The target is an MmcB family DNA repair protein from Bacteroidota.

Target sequence: MFETELDMSLKFEQYLKANFGSTFIKECQGLFGVPDFLFYVKQKKETSVIAFELKLKNWQRAAKQAFRYKMFSNTSYVVLPEATVGNALANIELFQKYNIGLAKFDMNGSFAILFKPKPTLPYSEELNKKVLSSVDFSRKRTRNAGVFFD

Starting minibinder sequence: MSAREQRLLDENRARLSRILDQVERDIKDPSQIRPDFDRENASSQEKIDYIQNQLLPALRAAAAKADARQKKKFTETRAELVDLLWDISDQ

The predicted pose of the binder on its target:
Amino acid sequence: MFETELDMSLKFEQYLKANFGSTFIKECQGLFGVPDFLFYVKQKKETSVIAFELKLKNWQRAAKQAFRYKMFSNTSYVVLPEATVGNALANIELFQKYNIGLAKFDMNGSFAILFKPKPTLPYSEELNKKVLSSVDFSRKRTRNAGVFFD
Amino acid sequence: MSAREQRLLDENRARLSRILDQVERDIKDPSQIRPDFDRENASSQEKIDYIQNQLLPALRAAAAKADARQKKKFTETRAELVDLLWDISDQ
Repeated sequence: MFETELDMSLKFEQYLKANFGSTFIKECQGLFGVPDFLFYVKQKKETSVIAFELKLKNWQRAAKQAFRYKMFSNTSYVVLPEATVGNALANIELFQKYNIGLAKFDMNGSFAILFKPKPTLPYSEELNKKVLSSVDFSRKRTRNAGVFFD
Repeated sequence: MSAREQRLLDENRARLSRILDQVERDIKDPSQIRPDFDRENASSQEKIDYIQNQLLPALRAAAAKADARQKKKFTETRAELVDLLWDISDQ
């Protein structure tokens, strides 16, 4: 069990680096809400943006925030500890209805996607461009990121 | 239905109506918006579907053709619709 959201966030950061790459920004400001992580996946001509919202328990607040991130992201995920994810699973219809991802993440660094959203165009191309222009990951690589999209 | 629930419904209906009036003034091609949407009698699910499947996409398309000032205005309108969509679903 994570003691704090900071503990969970630090562990999740290491998980992302170890398994997918370092193409992310933590707590990006100036958007519509503040996602815990924005993870960037470069494809042929386009860069896809994944937003992650981490919470210890409050899945409803996390889901609202993840939905707001669709203004600039192609997909958004709520990430909850194994110990608390059961309440969100009991309400999976909400995640399906709003096309919000649900994942669990535990102290052992184990991550599993429980509902995978379909990628969509961000509601605001302008905010999406702002997110994409704030970083240059051209020299960095991602791997195994297809798990978020397929 | 409780008095609180009815008040929330009325408030969200008024919010949507105000936004639709603004959109109708701002979008030059009315074929991008379903003209027969029933603001007064639509169910919560019909409002959600309309916002999600018609209104948000239309505003994205309109913003793609707009100048910088209008693009910003359309982004603010979409942000309001995203929050309204959630509030309707939560009522």

Every structure and binding outcome here comes from computation, not from experimental measurement.

## Trial 1

How does the starting binder respond to L56→I/D83→Y/S89→N?

It is predicted to bind far worse. Originally, binder L56 rests against target Y123, D83 forms a salt bridge with target R68, and S89 hydrogen-bonds to target Y98. Tyrosine cannot supply aspartate's charge, but the variant has no reliable modelled placement, so no single edit can be blamed. The starting design stays.

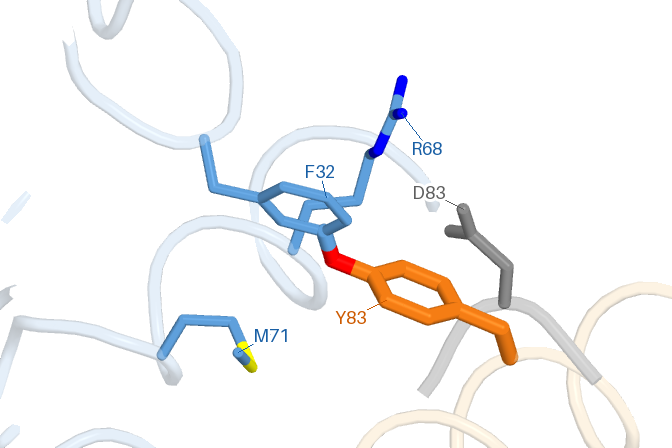
Binder edit D83→Y beside target F32, R68 and M71, with the old side chain gray, the new one orange and target residues blue. Only one of the repeated predictions is pictured each time, with dashes for its possible hydrogen bonds; the text counts only contacts that most of the models share.

## Trial 2

What does R60→I/A64→V/W86→Y do to the starting binder?

Predicted affinity decreases sharply, and the binder's position becomes uncertain. Binder R60 had reached target L121 and the P122 backbone, while A64 only grazed target E125. On helix 3, binder W86 had covered a largely hydrophobic patch: target A63, K64, F67, L94, Y98 and I100. Tyrosine's smaller, more polar ring may suit that patch poorly, though the edits cannot be separated. None is kept.

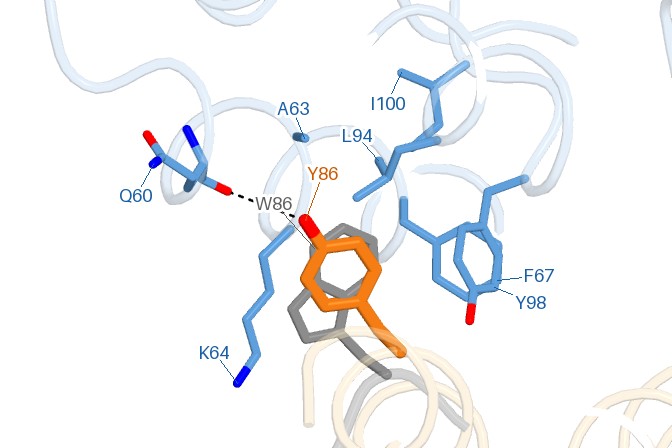
Binder edit W86→Y with target Q60, A63, K64, F67, L94, Y98 and I100.

## Trial 3

What happens with S89→G, near the end of binder helix 3?

The design is predicted to bind better. Serine's contacts with target Y98 give way to a hydrogen bond from the glycine backbone to target K97. The backbones of binder L85 and W86 now hydrogen-bond to Y98, although L85 stops packing against it. Removing the side chain probably lets the helix end settle more snugly. This becomes the best design so far.

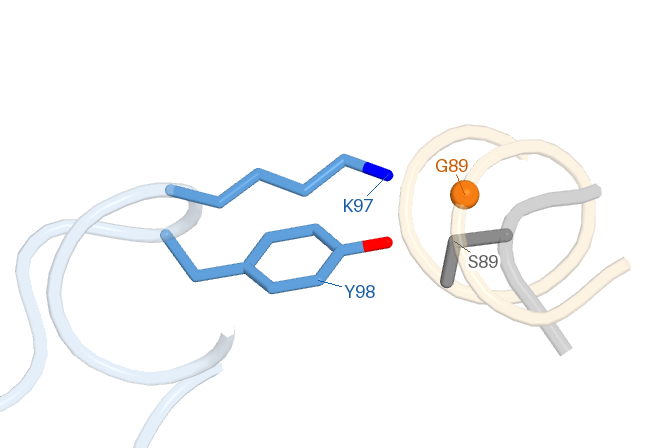
Binder edit S89→G with target K97 and Y98.

## Trial 4

How does R60→L, on binder helix 2, compare with the best design so far?

It is computed to be strongly unfavorable. Arginine lay against target L121 and hydrogen-bonded to the P122 backbone, whereas leucine sits against target S124 and E125. A nonpolar group beside these polar residues, without the hydrogen bond, is plausibly a poor trade. Arginine stays.

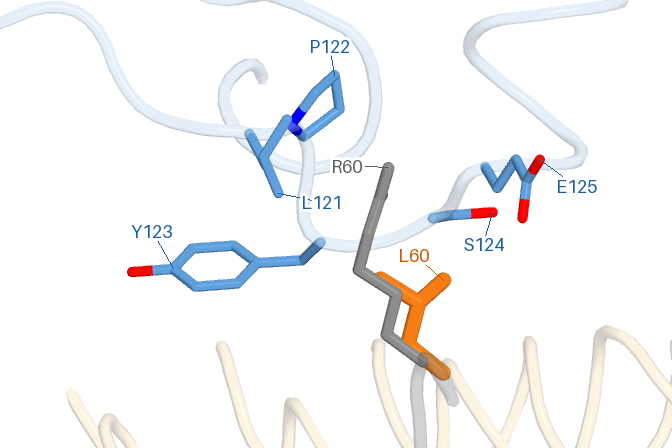
Binder edit R60→L with target residues L121 through E125.

## Trial 5

What follows from L56→R/R60→E?

Predicted affinity decreases. Binder R56 still lies against target Y123, but E60 loses arginine's contacts and puts a negative charge near target E125, where repulsion is likely. Binder T75 also loses its hydrogen bond to target S124. Both edits are dropped.

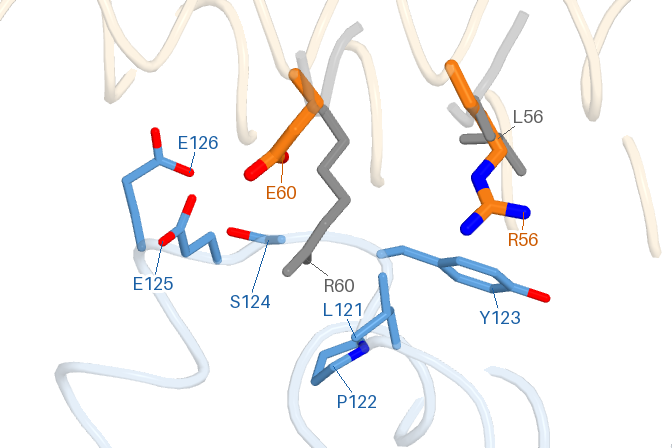
Binder edits R60→E/L56→R with target residues L121 through E126.

## Trial 6

How does the binder fare with I48→L/R60→V?

It is predicted to bind much worse. Binder I48 only brushed target K97, and leucine makes no lasting contact. Valine at binder position 60 just skims target Y123, giving up L121 and P122. That larger loss is the likelier cause, and neither edit is kept.

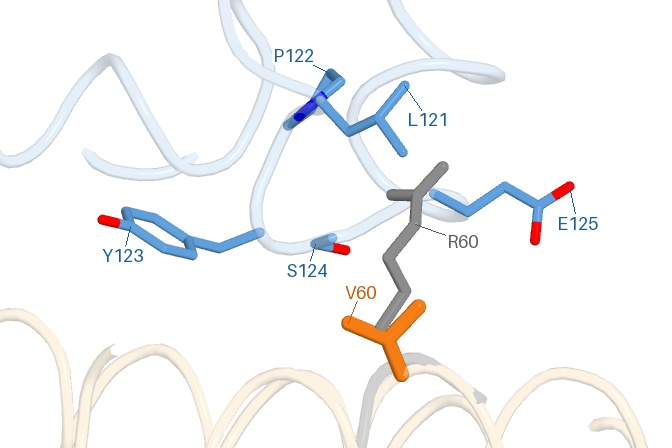
Binder edit R60→V with target residues L121 through E125.

## Trial 7

What is the effect of K71→Y/D83→Y/D87→Q on binder helix 3?

The combination is computed to be highly unfavorable, with no dependable bound arrangement. Binder K71 had lain against target E126, D83 had paired with target R68, and D87 had grazed target K64. Each edit removes a charge facing an opposite one, which may explain the result. All are discarded.

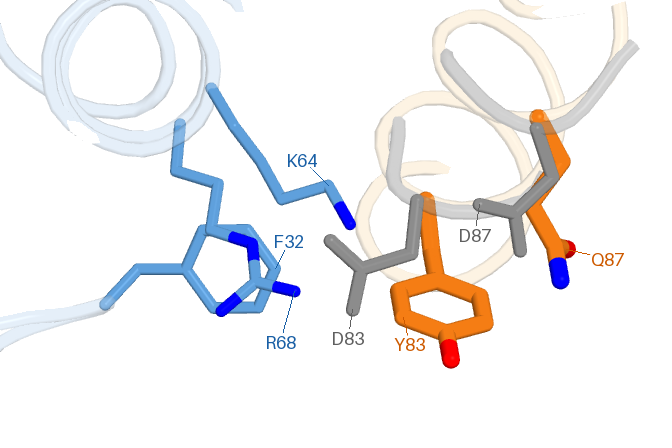
Binder edits D83→Y/D87→Q with target F32, K64 and R68.

## Trial 8

What does W86→M do on its own?

The binder is predicted to bind worse. Methionine keeps contact with target K64, F67 and Y98, but loses A63, L94 and the backbone hydrogen bond to Y98. New packing by binder I48, V82 and L85 does not compensate. The patch seems to favor a broad ring over a slim hydrophobic chain, so tryptophan stays.

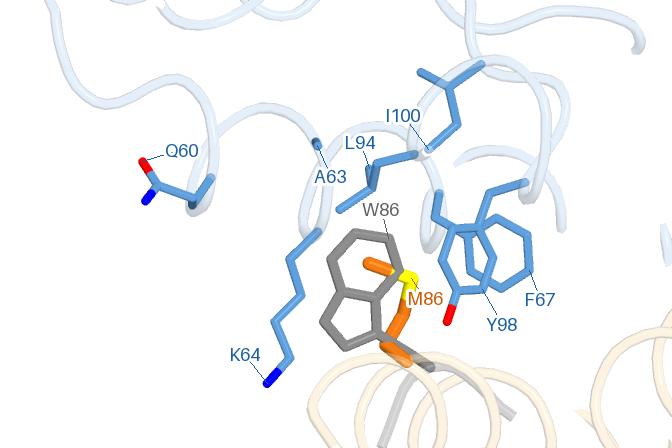
Binder edit W86→M with target Q60, A63, K64, F67, L94, Y98 and I100.

## Trial 9

Where does P35→L/A79→G lead?

Predicted affinity increases. Binder position 35, in a loop, has no persistent target contact either way. On helix 3, binder A79 had pressed against target F32, while glycine only brushes F32 and M71. Packing with F32 also shifts from binder V82 to D83. These contacts do not clearly explain the gain, but both edits join the best design so far.

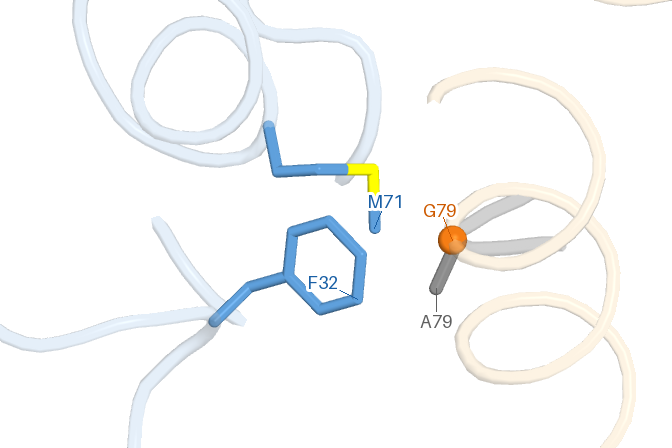
Binder edit A79→G with target F32 and M71.

## Trial 10

What comes of L56→S/L85→I?

Predicted affinity is about the same. Binder S56 still meets target Y123, and I85 keeps target F67 while adding Y98. Both positions may tolerate some variation, or the effects may cancel. The edits are not carried forward.

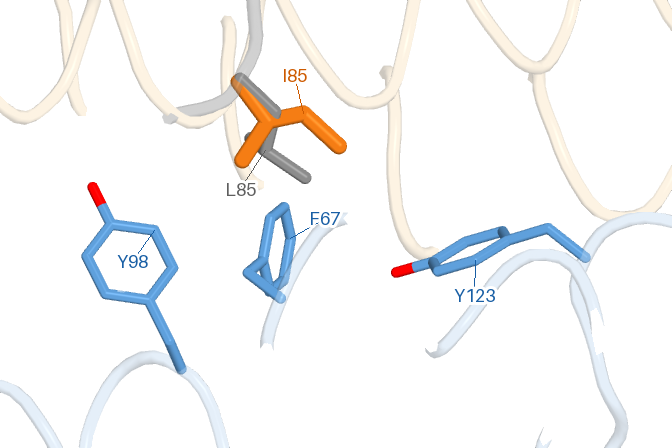
Binder edit L85→I with target F67, Y98 and Y123.

## Trial 11

How does R60→A/A63→S/R78→K turn out?

The design is predicted to bind about equally well. Binder A60 loses arginine's contacts with target L121, P122 and E125, while position 63 still only grazes target E126. Binder K78 keeps target M71, S124 and the hydrogen bond to the Y123 backbone, and the salt bridge with E126 passes from position 78 to binder K71.

R60 is therefore not indispensable in this combination. Alanine may avoid penalties that larger replacements incur, or the other edits may offset its loss. The best design so far stands.

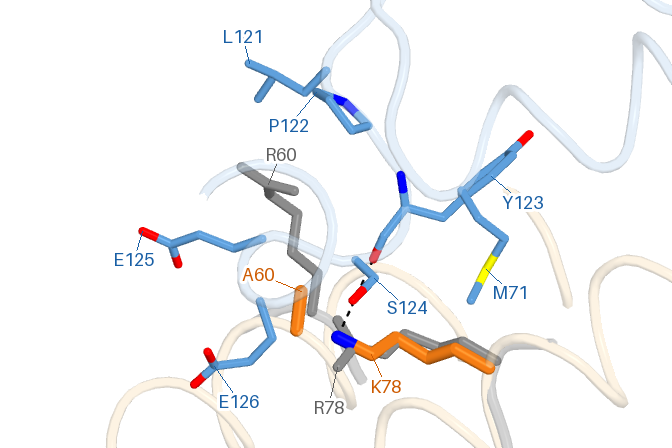
Binder edits R78→K/R60→A with target M71 and residues L121 through E126.

## Trial 12

What results from D38→E/R78→F/G89→S?

This set is computed to be unfavorable. Binder loop position 38 stays clear of the target. Binder F78 lies against target M71, Y123 and S124, but cannot form arginine's hydrogen bond or salt bridge. Restoring binder S89 brings back side-chain contact with target Y98 at the expense of backbone hydrogen bonds from positions 86 and 89. Either loss could matter, and no edit is retained.

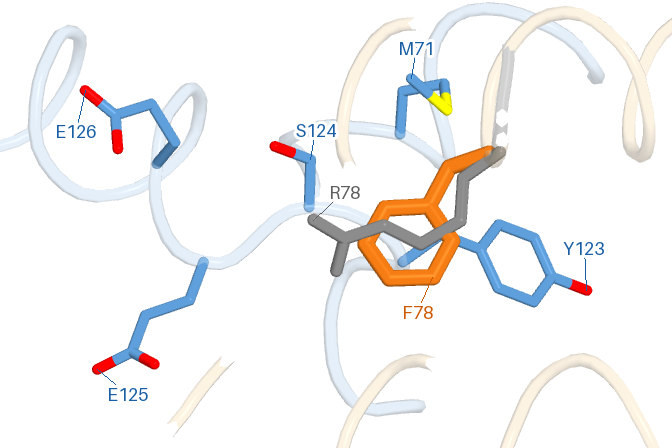
Binder edit R78→F with target M71 and residues Y123 through E126.

## Trial 13

How does the binder respond to R60→E/D87→E?

Predicted affinity decreases steeply. Binder E87 preserves the salt bridge that D87 makes with target K64 in the best design so far. Binder E60 hydrogen-bonds to the backbone of target E125, but loses L121 and P122 and again brings like charges together. As in trial 5, binder T75 loses its bond to target S124. Position 60 is the likelier cause, and both edits are dropped.

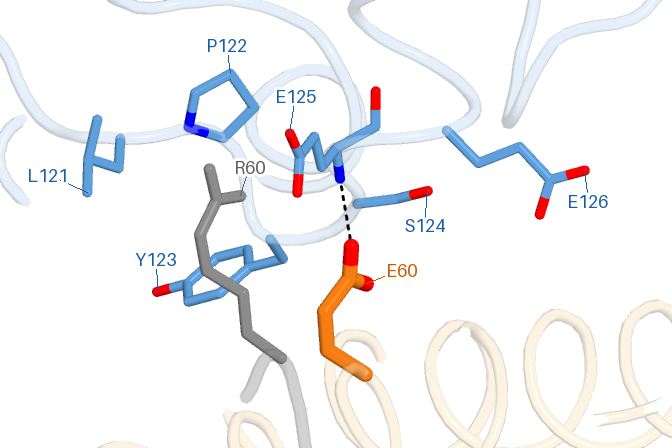
Binder edit R60→E with target residues L121 through E126.

## Trial 14

What happens with R60→D/W86→Y?

The binder is predicted to bind far worse and cannot be placed with confidence. The pair swaps a positive charge near target E125 for a negative one and shrinks the ring over target F67, L94 and Y98. Earlier trials suggest both could hurt, but their shares are unknown. Neither is kept.

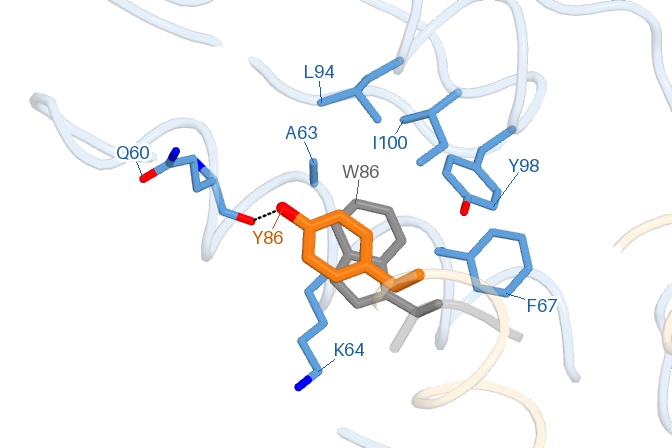
Binder edit W86→Y with target Q60, A63, K64, F67, L94, Y98 and I100.

## Trial 15

What does V82→F do in the middle of binder helix 3?

It is computed to be strongly unfavorable. Phenylalanine keeps valine's contacts with target F67, M71 and Y123 and adds K70. However, binder D83 loses target F32, and the W86 backbone loses its hydrogen bond to target Y98. The bulky ring probably disturbs how the helix sits, so valine stays.

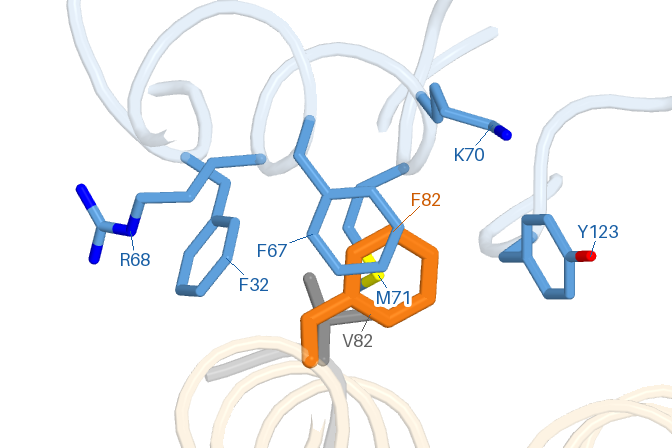
Binder edit V82→F with target F32, F67, R68, K70, M71 and Y123.

## Trial 16

What is the effect of Q52→E/R78→Q/D90→Q?

The design is predicted to bind better. Binder E52 turns a glancing contact with target Y123 into a hydrogen bond, and Q90 does likewise with target Y98, through both backbone and side chain. Binder Q78 keeps target M71, S124 and the bond to the Y123 backbone. Binder K71 takes over the salt bridge with target E126, while T75 loses its bond to that residue. The added hydrogen bonds plausibly help, though no edit is tested alone. All are kept.

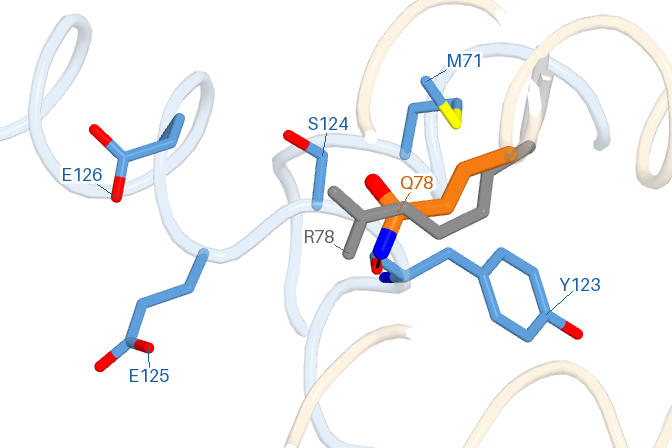
Binder edit R78→Q with target M71 and residues Y123 through E126.

## What the target favors

The overall best design carries P35→L/Q52→E/R78→Q/A79→G/S89→G/D90→Q. It is predicted to bind far better than the starting design, with a confidently modelled interface.

Final sequence: MSAREQRLLDENRARLSRILDQVERDIKDPSQIRLDFDRENASSQEKIDYIENQLLPALRAAAAKADARQKKKFTETQGELVDLLWDIGQQ

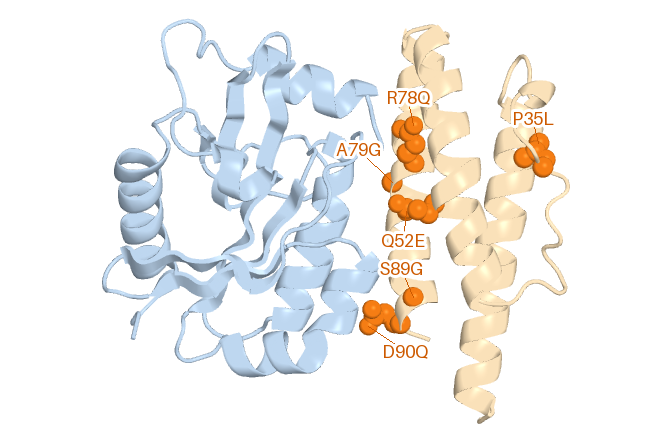
The final complex, with the target pale blue, the binder pale orange and side chains that differ from the start as orange spheres.

The predictions favor a hydrophobic core on binder helix 3: broad W86 over target F67, L94 and Y98, compact V82 among target F32, F67, M71 and Y123, and leucine or isoleucine at 85. At the helix end they favor G89, which appears to ease backbone hydrogen bonding to target K97 and Y98.

Around that core, they favor polar partners for the target loop at L121–S124: binder R60, T75 and a hydrogen-bond donor such as glutamine at 78. Binder E52 and Q90 add bonds to target Y123 and Y98, though they are supported only as part of a group. Binder K71 and D83 match the charges of target E126 and R68.

The predictions argue against acidic or branched hydrophobic residues at binder position 60, a bulky ring at 82 and smaller side chains at 86. Tyrosine at 83 also appears only in combinations predicted to bind far worse.